Designing a minibinder against enoyl-CoA hydratase 1

This site on enoyl-CoA hydratase 1 is made largely of loops, with prolines and aromatic rings lying beside polar side chains and backbone groups. The chemical problem is to cover the nonpolar surface while finding hydrogen-bond partners for the polar atoms that lose their water along the way.

The target sequence is: MSTPVSVEGTDGVTSLVGEELGPSDWIEITQQMVDTFAEATGDHQWIHVDVERAREESPFGGPIAHGYLTLSLIPLVLPRLVQFTGFSMGVNYGTEKVRFPSPVPAGSRLRARAFVDRVTDVPGGVAVQITVTFEVEGSTKPACVATVVVRHYV

The starting binder, 75 residues long, is: GVTKEQAIAEVQKQKKLFHGVIDDDFFDKLMALIASSNLSPIEVLQALIDSGDPEITGYELAQLKFLKKKAEAMQ

Computed backbone of the complex, before any changes:
Amino acid sequence: MSTPVSVEGTDGVTSLVGEELGPSDWIEITQQMVDTFAEATGDHQWIHVDVERAREESPFGGPIAHGYLTLSLIPLVLPRLVQFTGFSMGVNYGTEKVRFPSPVPAGSRLRARAFVDRVTDVPGGVAVQITVTFEVEGSTKPACVATVVVRHYV
Amino acid sequence: GVTKEQAIAEVQKQKKLFHGVIDDDFFDKLMALIASSNLSPIEVLQALIDSGDPEITGYELAQLKFLKKKAEAMQ
Repeated sequence: MSTPVSVEGTDGVTSLVGEELGPSDWIEITQQMVDTFAEATGDHQWIHVDVERAREESPFGGPIAHGYLTLSLIPLVLPRLVQFTGFSMGVNYGTEKVRFPSPVPAGSRLRARAFVDRVTDVPGGVAVQITVTFEVEGSTKPACVATVVVRHYV
Repeated sequence: GVTKEQAIAEVQKQKKLFHGVIDDDFFDKLMALIASSNLSPIEVLQALIDSGDPEITGYELAQLKFLKKKAEAMQ
């Protein structure tokens, strides 16, 4: 639905500092995604995978996604928000601060926004610090706020 | 109404169930506030729900609402 913002080279990336990008289109978070993530990570806590117990006993009214599942969606959503061209490669270098302010119910929809915090020179390219904010449809608090660092090399 | 002892017992149950998901500190502070307050447990819970405190997470807010609903059912 939406087209990502596209910029070229170091000057293009730097021009985005201070800009908010998005939101992305909505993504449904299904119970199958949650169950698959639980299998992949070994985190089978009842609040995620025990659907009937979660509906009956959880204060969240049903199963919720792992916070780390939401974080793991950055490689899916970020390219839908912004494209950095004119580089030979990009690398996920790391994260800074990550917070999970509110739960993500299974069956809900998420979307993301990105804010380009800063761009710094590194040998052979630039480091781009981006804060990605995930929101759940109908919620006033974000589901995840994550600052990531991506390096782009010329 | 629901007594302080009944409310604190329910908070302790939730603390055990949600250890590792919600900080123990949240539950400990809530129990201390219920114990020390002149307000009833339901009034304490409602005040926190209404406070707009940015330090209260969405997880914690869901717990407060759940605990209030439980306390109301006990009356």

All structures and outcomes here are computed rather than measured, so statements about binding are predictions based on a modelled interface.

At the start, binder F18 in helix 1 rests against target W46, I47 and P59, and binder V21, in the following loop, touches target I47. In the binder's helix 4, G58 makes a backbone-to-backbone hydrogen bond with target P101, and Y59 lies against target F60, P101, S102 and P103. Further along that helix, A62 meets target F60, while Q63 and F66 meet target P59. Binder I56 adds a backbone hydrogen bond to target K141. Each variant is made from the best design so far, the incumbent, and compared with it. Mutations always refer to the binder.

The first variant carries G58N, at the beginning of helix 4, and predicted affinity increases. Asparagine keeps the backbone bond to target P101, adds hydrogen bonds to S102 and T140, and packs against S102 and K141. Its neighbors gain too, with binder T57 now touching target P101 and binder Y59 reaching target F100. A small amide seems well suited to bridging these two target loops, which glycine has no side chain to do. G58N is carried forward.

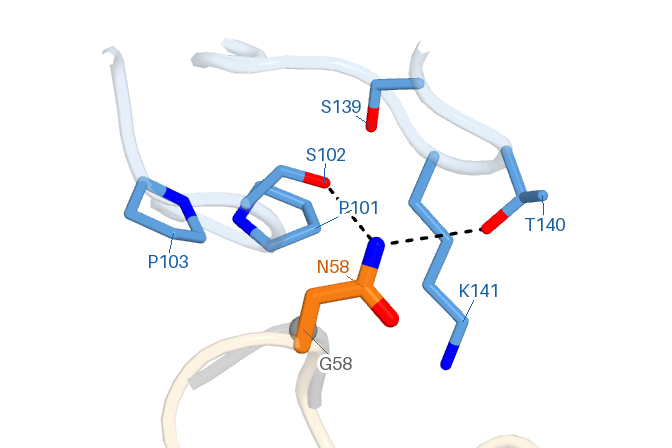
G58N near target P101, S102, T140 and K141, with the old residue in gray, the new side chain in orange and the target's residues in blue. Only one of the repeated predictions is pictured each time, with dashes for its possible hydrogen bonds; the description keeps to bonds found in a majority of the models.

Next door, Y59A has a strongly negative predicted effect. The tyrosine spans target F60, F100, P101, S102 and P103, and with alanine the binder can no longer be placed with confidence. The likely reason is that a methyl group cannot replace a broad ring lying across aromatic and proline surfaces.

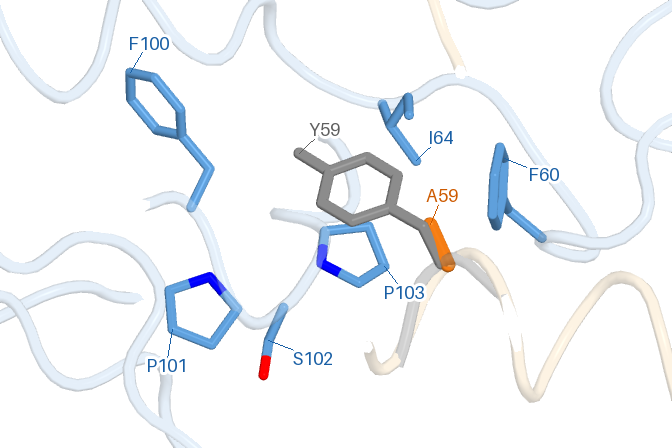
Y59A laid onto the earlier design's pose, with target F60, F100, P101 and P103.

T57Q, in the loop leading into helix 4, is expected to hurt a great deal. Threonine rests on target P101, whereas the glutamine variant has no reliable bound position. A short, branched side chain may help shape this turn in a way that a longer, flexible one cannot, though the contact alone does not explain so large a loss.

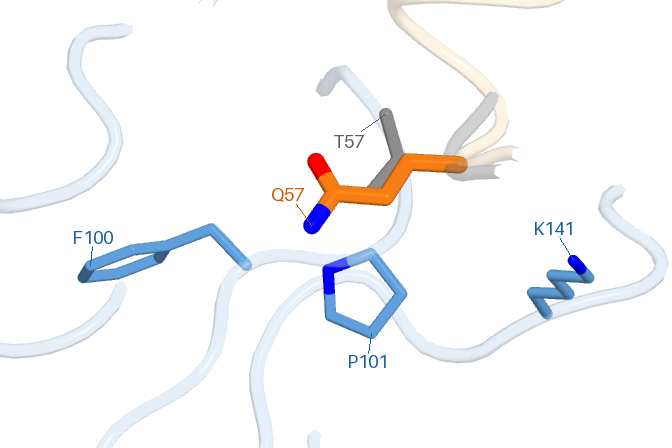
T57Q with target F100, P101 and K141.

Q14Y in helix 1 and Y59F in helix 4 come together, and predicted affinity decreases sharply. In the incumbent, binder Q14 only grazes target P59, while Y59 covers target F60 and the stretch from F100 to P103. The double mutant gives no convincing complex. It is tempting to blame the missing hydroxyl at position 59, but the new bulk at position 14 could be equally responsible.

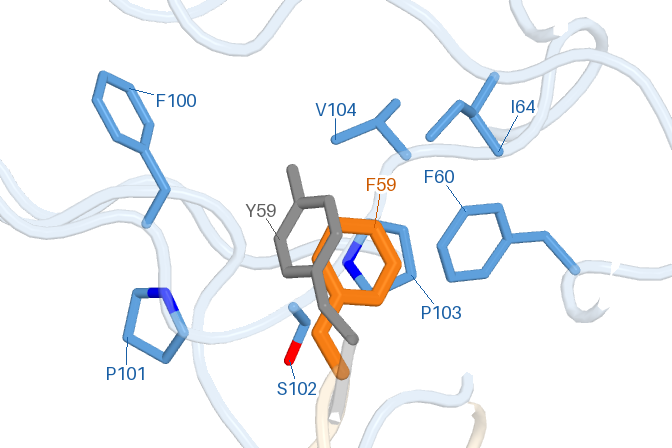
Y59F laid onto the earlier design's pose, among target F60, I64 and F100 to V104.

With F18I in helix 1, the predicted effect is large and negative. The incumbent's phenylalanine lies against target W46, I47, P59 and F60, and the isoleucine variant cannot be docked with any certainty. Isoleucine is still hydrophobic, so shape is the more likely problem, perhaps its branching right beside the backbone.

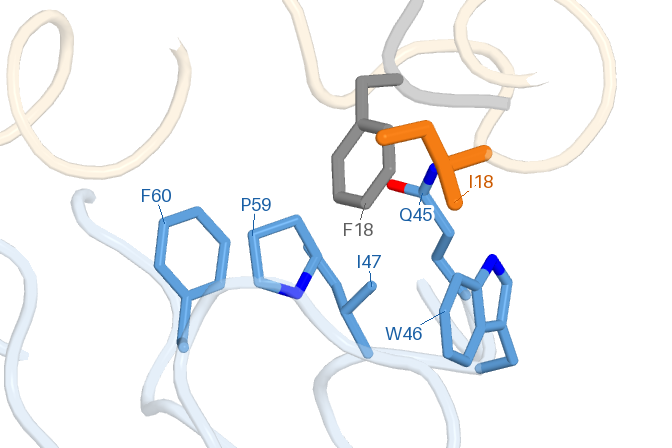
F18I laid onto the earlier design's pose, beside target W46, I47, P59 and F60.

At the same position, F18H is expected to hurt badly. Histidine keeps a flat ring, yet no dependable arrangement replaces phenylalanine's packing on target W46, I47, P59 and F60. Burying polar ring nitrogens in such a greasy patch is probably costly.

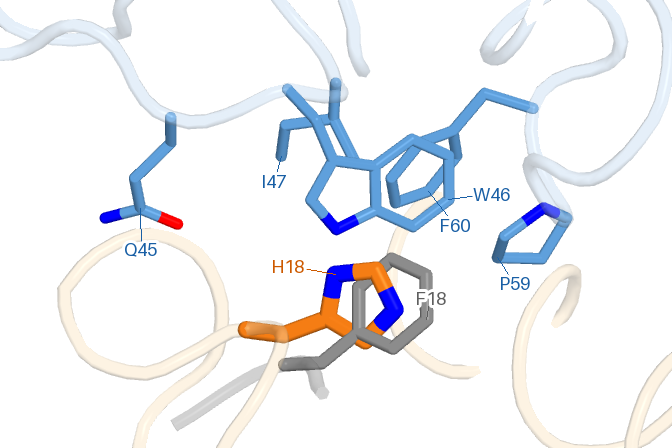
F18H with target W46, I47, P59 and F60.

Back in helix 4, Y59V brings a large decrease in predicted affinity. The binder's placement becomes uncertain, so there are no valine contacts to read. Valine is presumably too short to reach from target F60 to the P101 loop as tyrosine does, and it is also a relatively poor helix former.

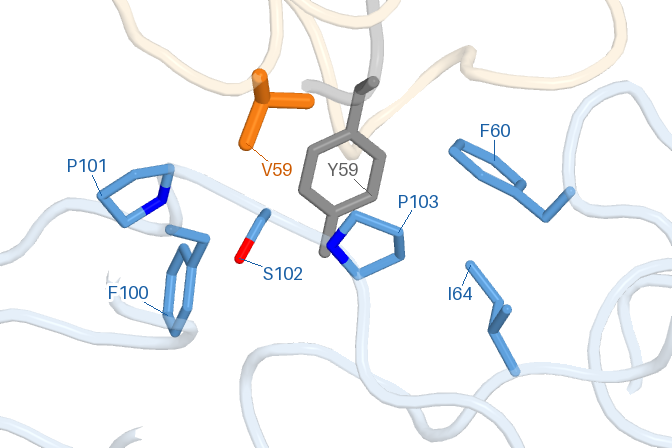
Y59V with target F60, I64 and F100 to P103.

V21Y, in the loop after helix 1, has a negative predicted effect. Valine makes a compact nonpolar contact with target I47, while tyrosine leaves the binding mode unresolved. There may be too little room here for a large ring with a polar tip.

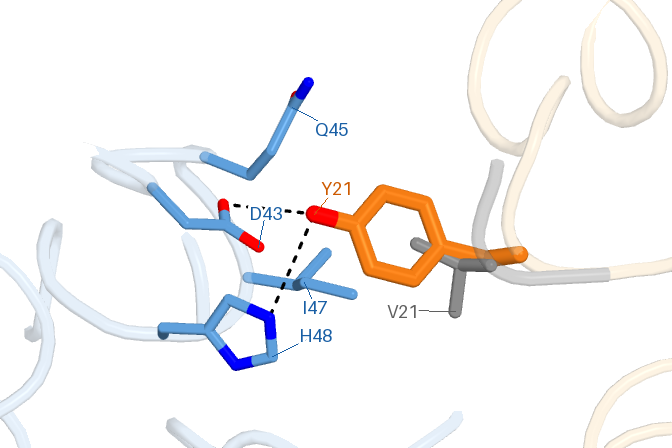
V21Y near target D43, Q45, I47 and H48.

F66Y adds a hydroxyl to a ring in helix 4, and predicted affinity decreases. Both residues pack against target P59, so the contacts do not explain the difference. One possibility is that the hydroxyl loses some water without gaining a partner.

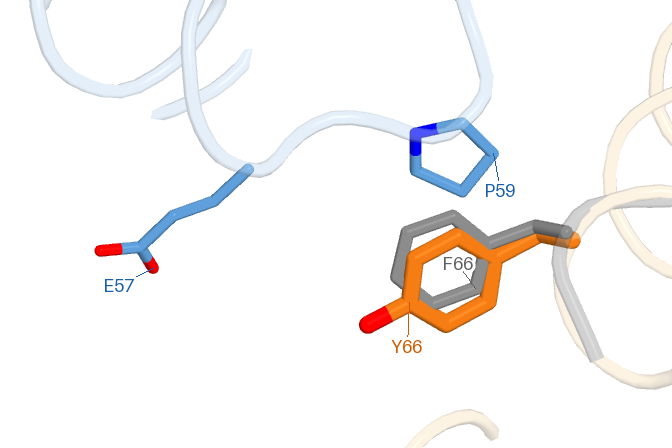
F66Y beside target E57 and P59.

The variant Y59I is expected to hurt severely. Tyrosine's broad contact with target F60 and F100 to P103 gives way to a complex too uncertain to interpret. Taken with alanine and valine, this suggests that adding aliphatic bulk does not recover the reach and flat face of tyrosine.

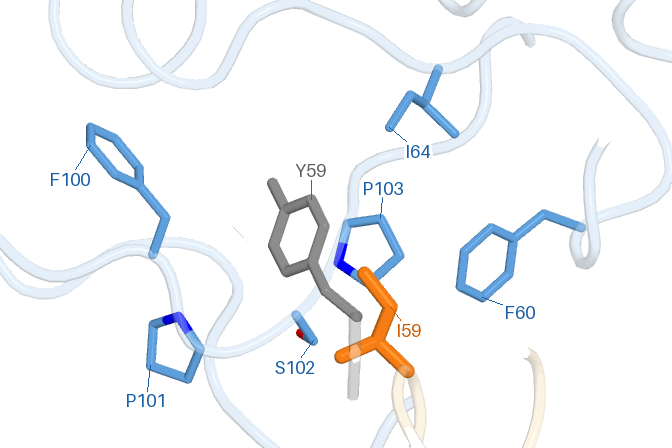
Y59I with target F60, F100, P101 and P103.

For H19Q, just past helix 1, the predicted effect is negative. Histidine only brushes target Q45, and glutamine does the same. Nothing in these contacts accounts for the loss.

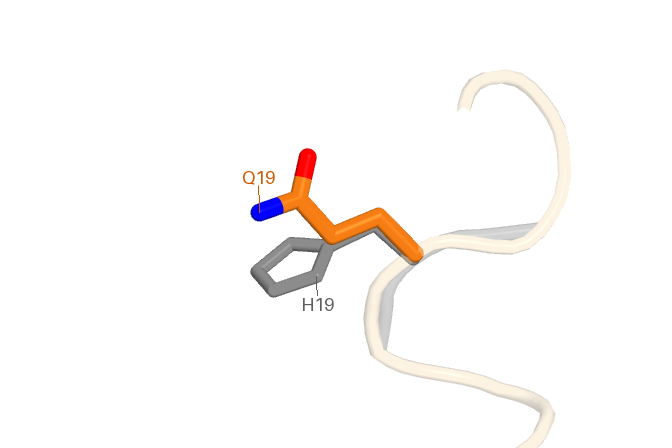
H19Q, with no target residue close enough to be drawn.

N58F puts an aromatic ring at the head of helix 4, and predicted affinity decreases steeply. Asparagine hydrogen-bonds to target S102 and T140, while the phenylalanine variant finds no well-defined seat on the target. Its side chain cannot make those bonds and is probably too large for the space between the loops.

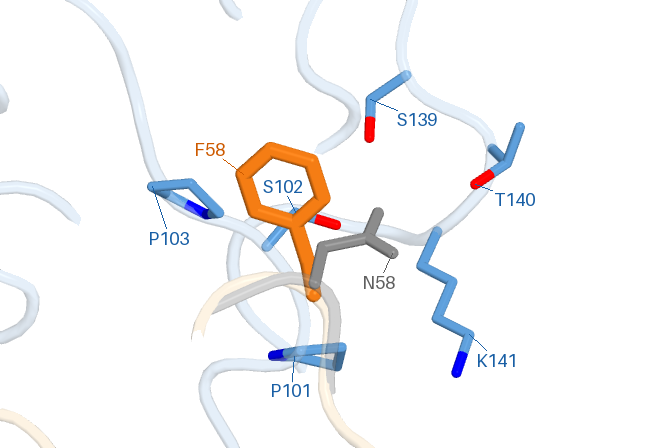
N58F laid onto the earlier design's pose, with target P101, S102, T140 and K141.

Pairing G20H, in the loop after helix 1, with the reversion N58G is expected to hurt. Binder G20 has no consistent target contact, whereas N58 engages target S102, T140 and K141, and the variant's bound geometry is uncertain. Removing the asparagine is a plausible cause, given the earlier gain from adding it, but the histidine may also contribute.

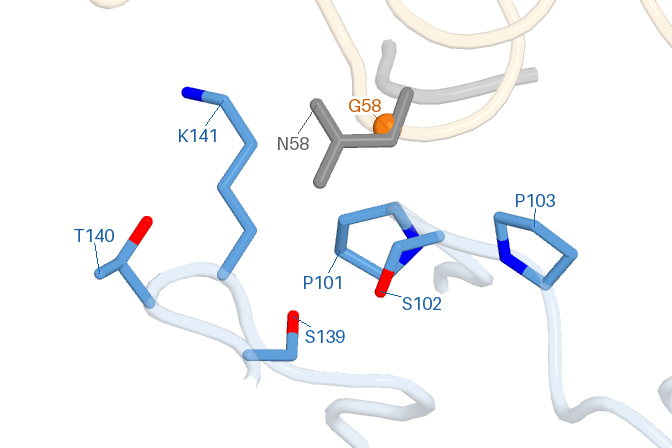
N58G with target P101, S102, T140 and K141.

L17H, in helix 1, has a strongly negative predicted effect. Leucine's contact is a backbone hydrogen bond to target Q45, which histidine could in principle keep, yet the variant yields no trustworthy complex. The leucine side chain may help position this end of the helix, although the contacts do not establish that.

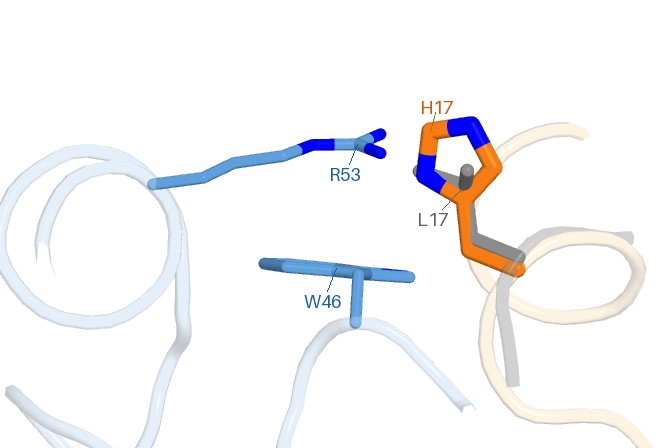
L17H near target W46 and R53.

With F18L, one residue along, predicted affinity increases greatly. Leucine keeps the packing on target I47, P59 and F60 and gives up that on W46. Around it, binder L17 gains a backbone hydrogen bond to target W46, binder H19 gains one to target Q45, and binder V21 reaches target F60, while binder A62 loses a contact with target P59.

A smaller hydrophobic side chain seems to let this segment settle where backbone hydrogen bonds can form. Size cannot be the whole explanation, given the results for isoleucine and histidine. Leucine differs from them in being both nonpolar and unbranched next to the backbone. The new incumbent carries G58N and F18L.

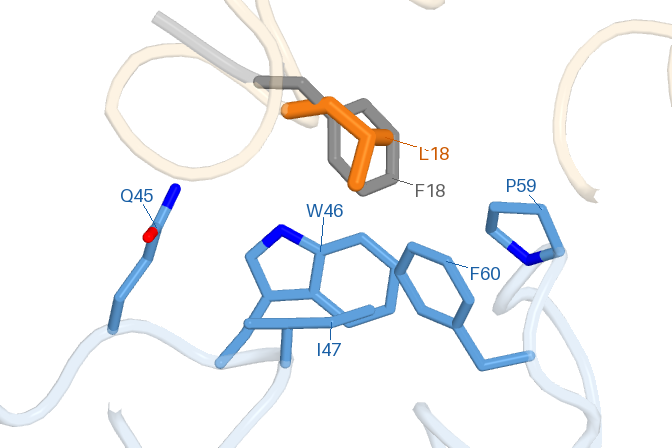
F18L with target Q45, W46, I47, P59 and F60.

On this background, H19K leaves predicted affinity essentially unchanged. Lysine preserves the backbone hydrogen bond to target Q45, as one might expect of a contact that makes little use of the binder's side chain. The incumbent keeps its histidine.

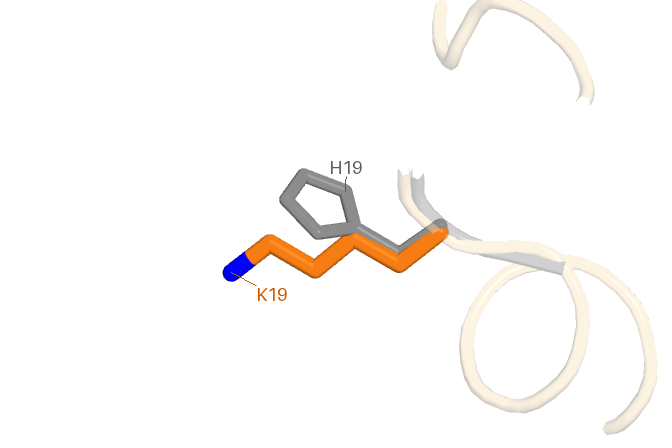
H19K, with no target residue near enough to appear.

E55D, in the loop before helix 4, is combined with Q63M, within that helix, and the pair is expected to help. Neither glutamate nor aspartate at position 55 holds a steady contact with the target. Methionine at position 63 packs against target P59 as glutamine does, while binder L18 loses its contacts with target P59 and F60. A nonpolar thioether may suit the proline ring better than an amide, and aspartate could alter the loop's conformation, but neither mutation is tested alone. Both are carried forward.

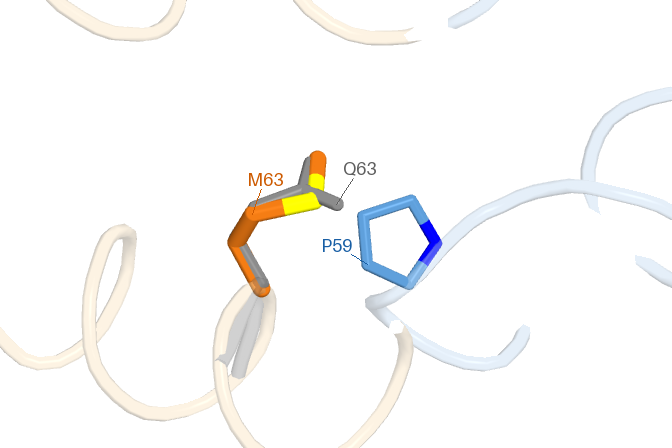
Q63M beside target P59.

The best design overall therefore carries F18L, E55D, G58N and Q63M. Its predicted affinity is far higher than that of the starting binder, and its interface is modelled with confidence.

Its sequence is: GVTKEQAIAEVQKQKKLLHGVIDDDFFDKLMALIASSNLSPIEVLQALIDSGDPDITNYELAMLKFLKKKAEAMQ

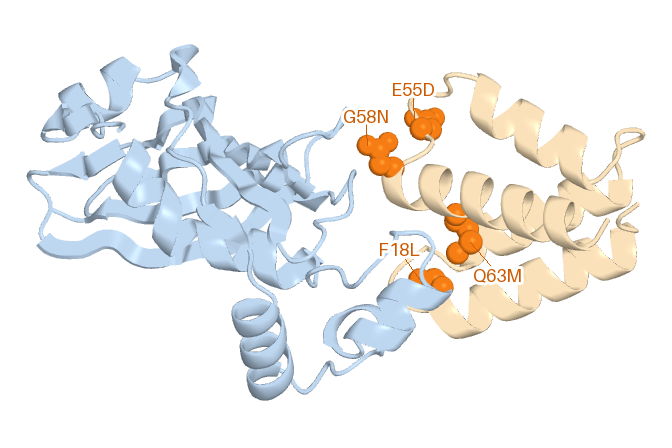
The whole final complex, with the target in pale blue, the binder in pale orange and the side chains that differ from the start as orange spheres.

The predictions favor a binder that holds this target in two places. One is helix 4, with a small polar side chain at position 58 and tyrosine at 59. In the final model, binder N58 hydrogen-bonds to target P101, S102, S139 and T140, and binder Y59 covers target F60 and F100 to P103. In the preceding binder loop, T57 rests on target P101, while P54 and I56 form backbone hydrogen bonds to target K141. The rest of the helix offers a nonpolar face, with A62 on target F60 and both M63 and F66 on target P59, although methionine is supported only in company with D55.

The other is the end of helix 1 and its loop, where the predictions favor leucines at binder positions 17 and 18, against target W46 and I47 respectively, and a compact valine at 21, against target F60. Backbone hydrogen bonds link binder positions 17 and 19 to the target's Q45 and W46 segment, and position 19 accepts histidine or lysine. The predictions argue against aliphatic replacements at 59, phenylalanine or glycine at 58, glutamine at 57 or 19, histidine at 17 or 18, isoleucine at 18, and tyrosine at 21 or 66. Across the nonpolar patches, the shape of a side chain appears to matter as much as its hydrophobicity.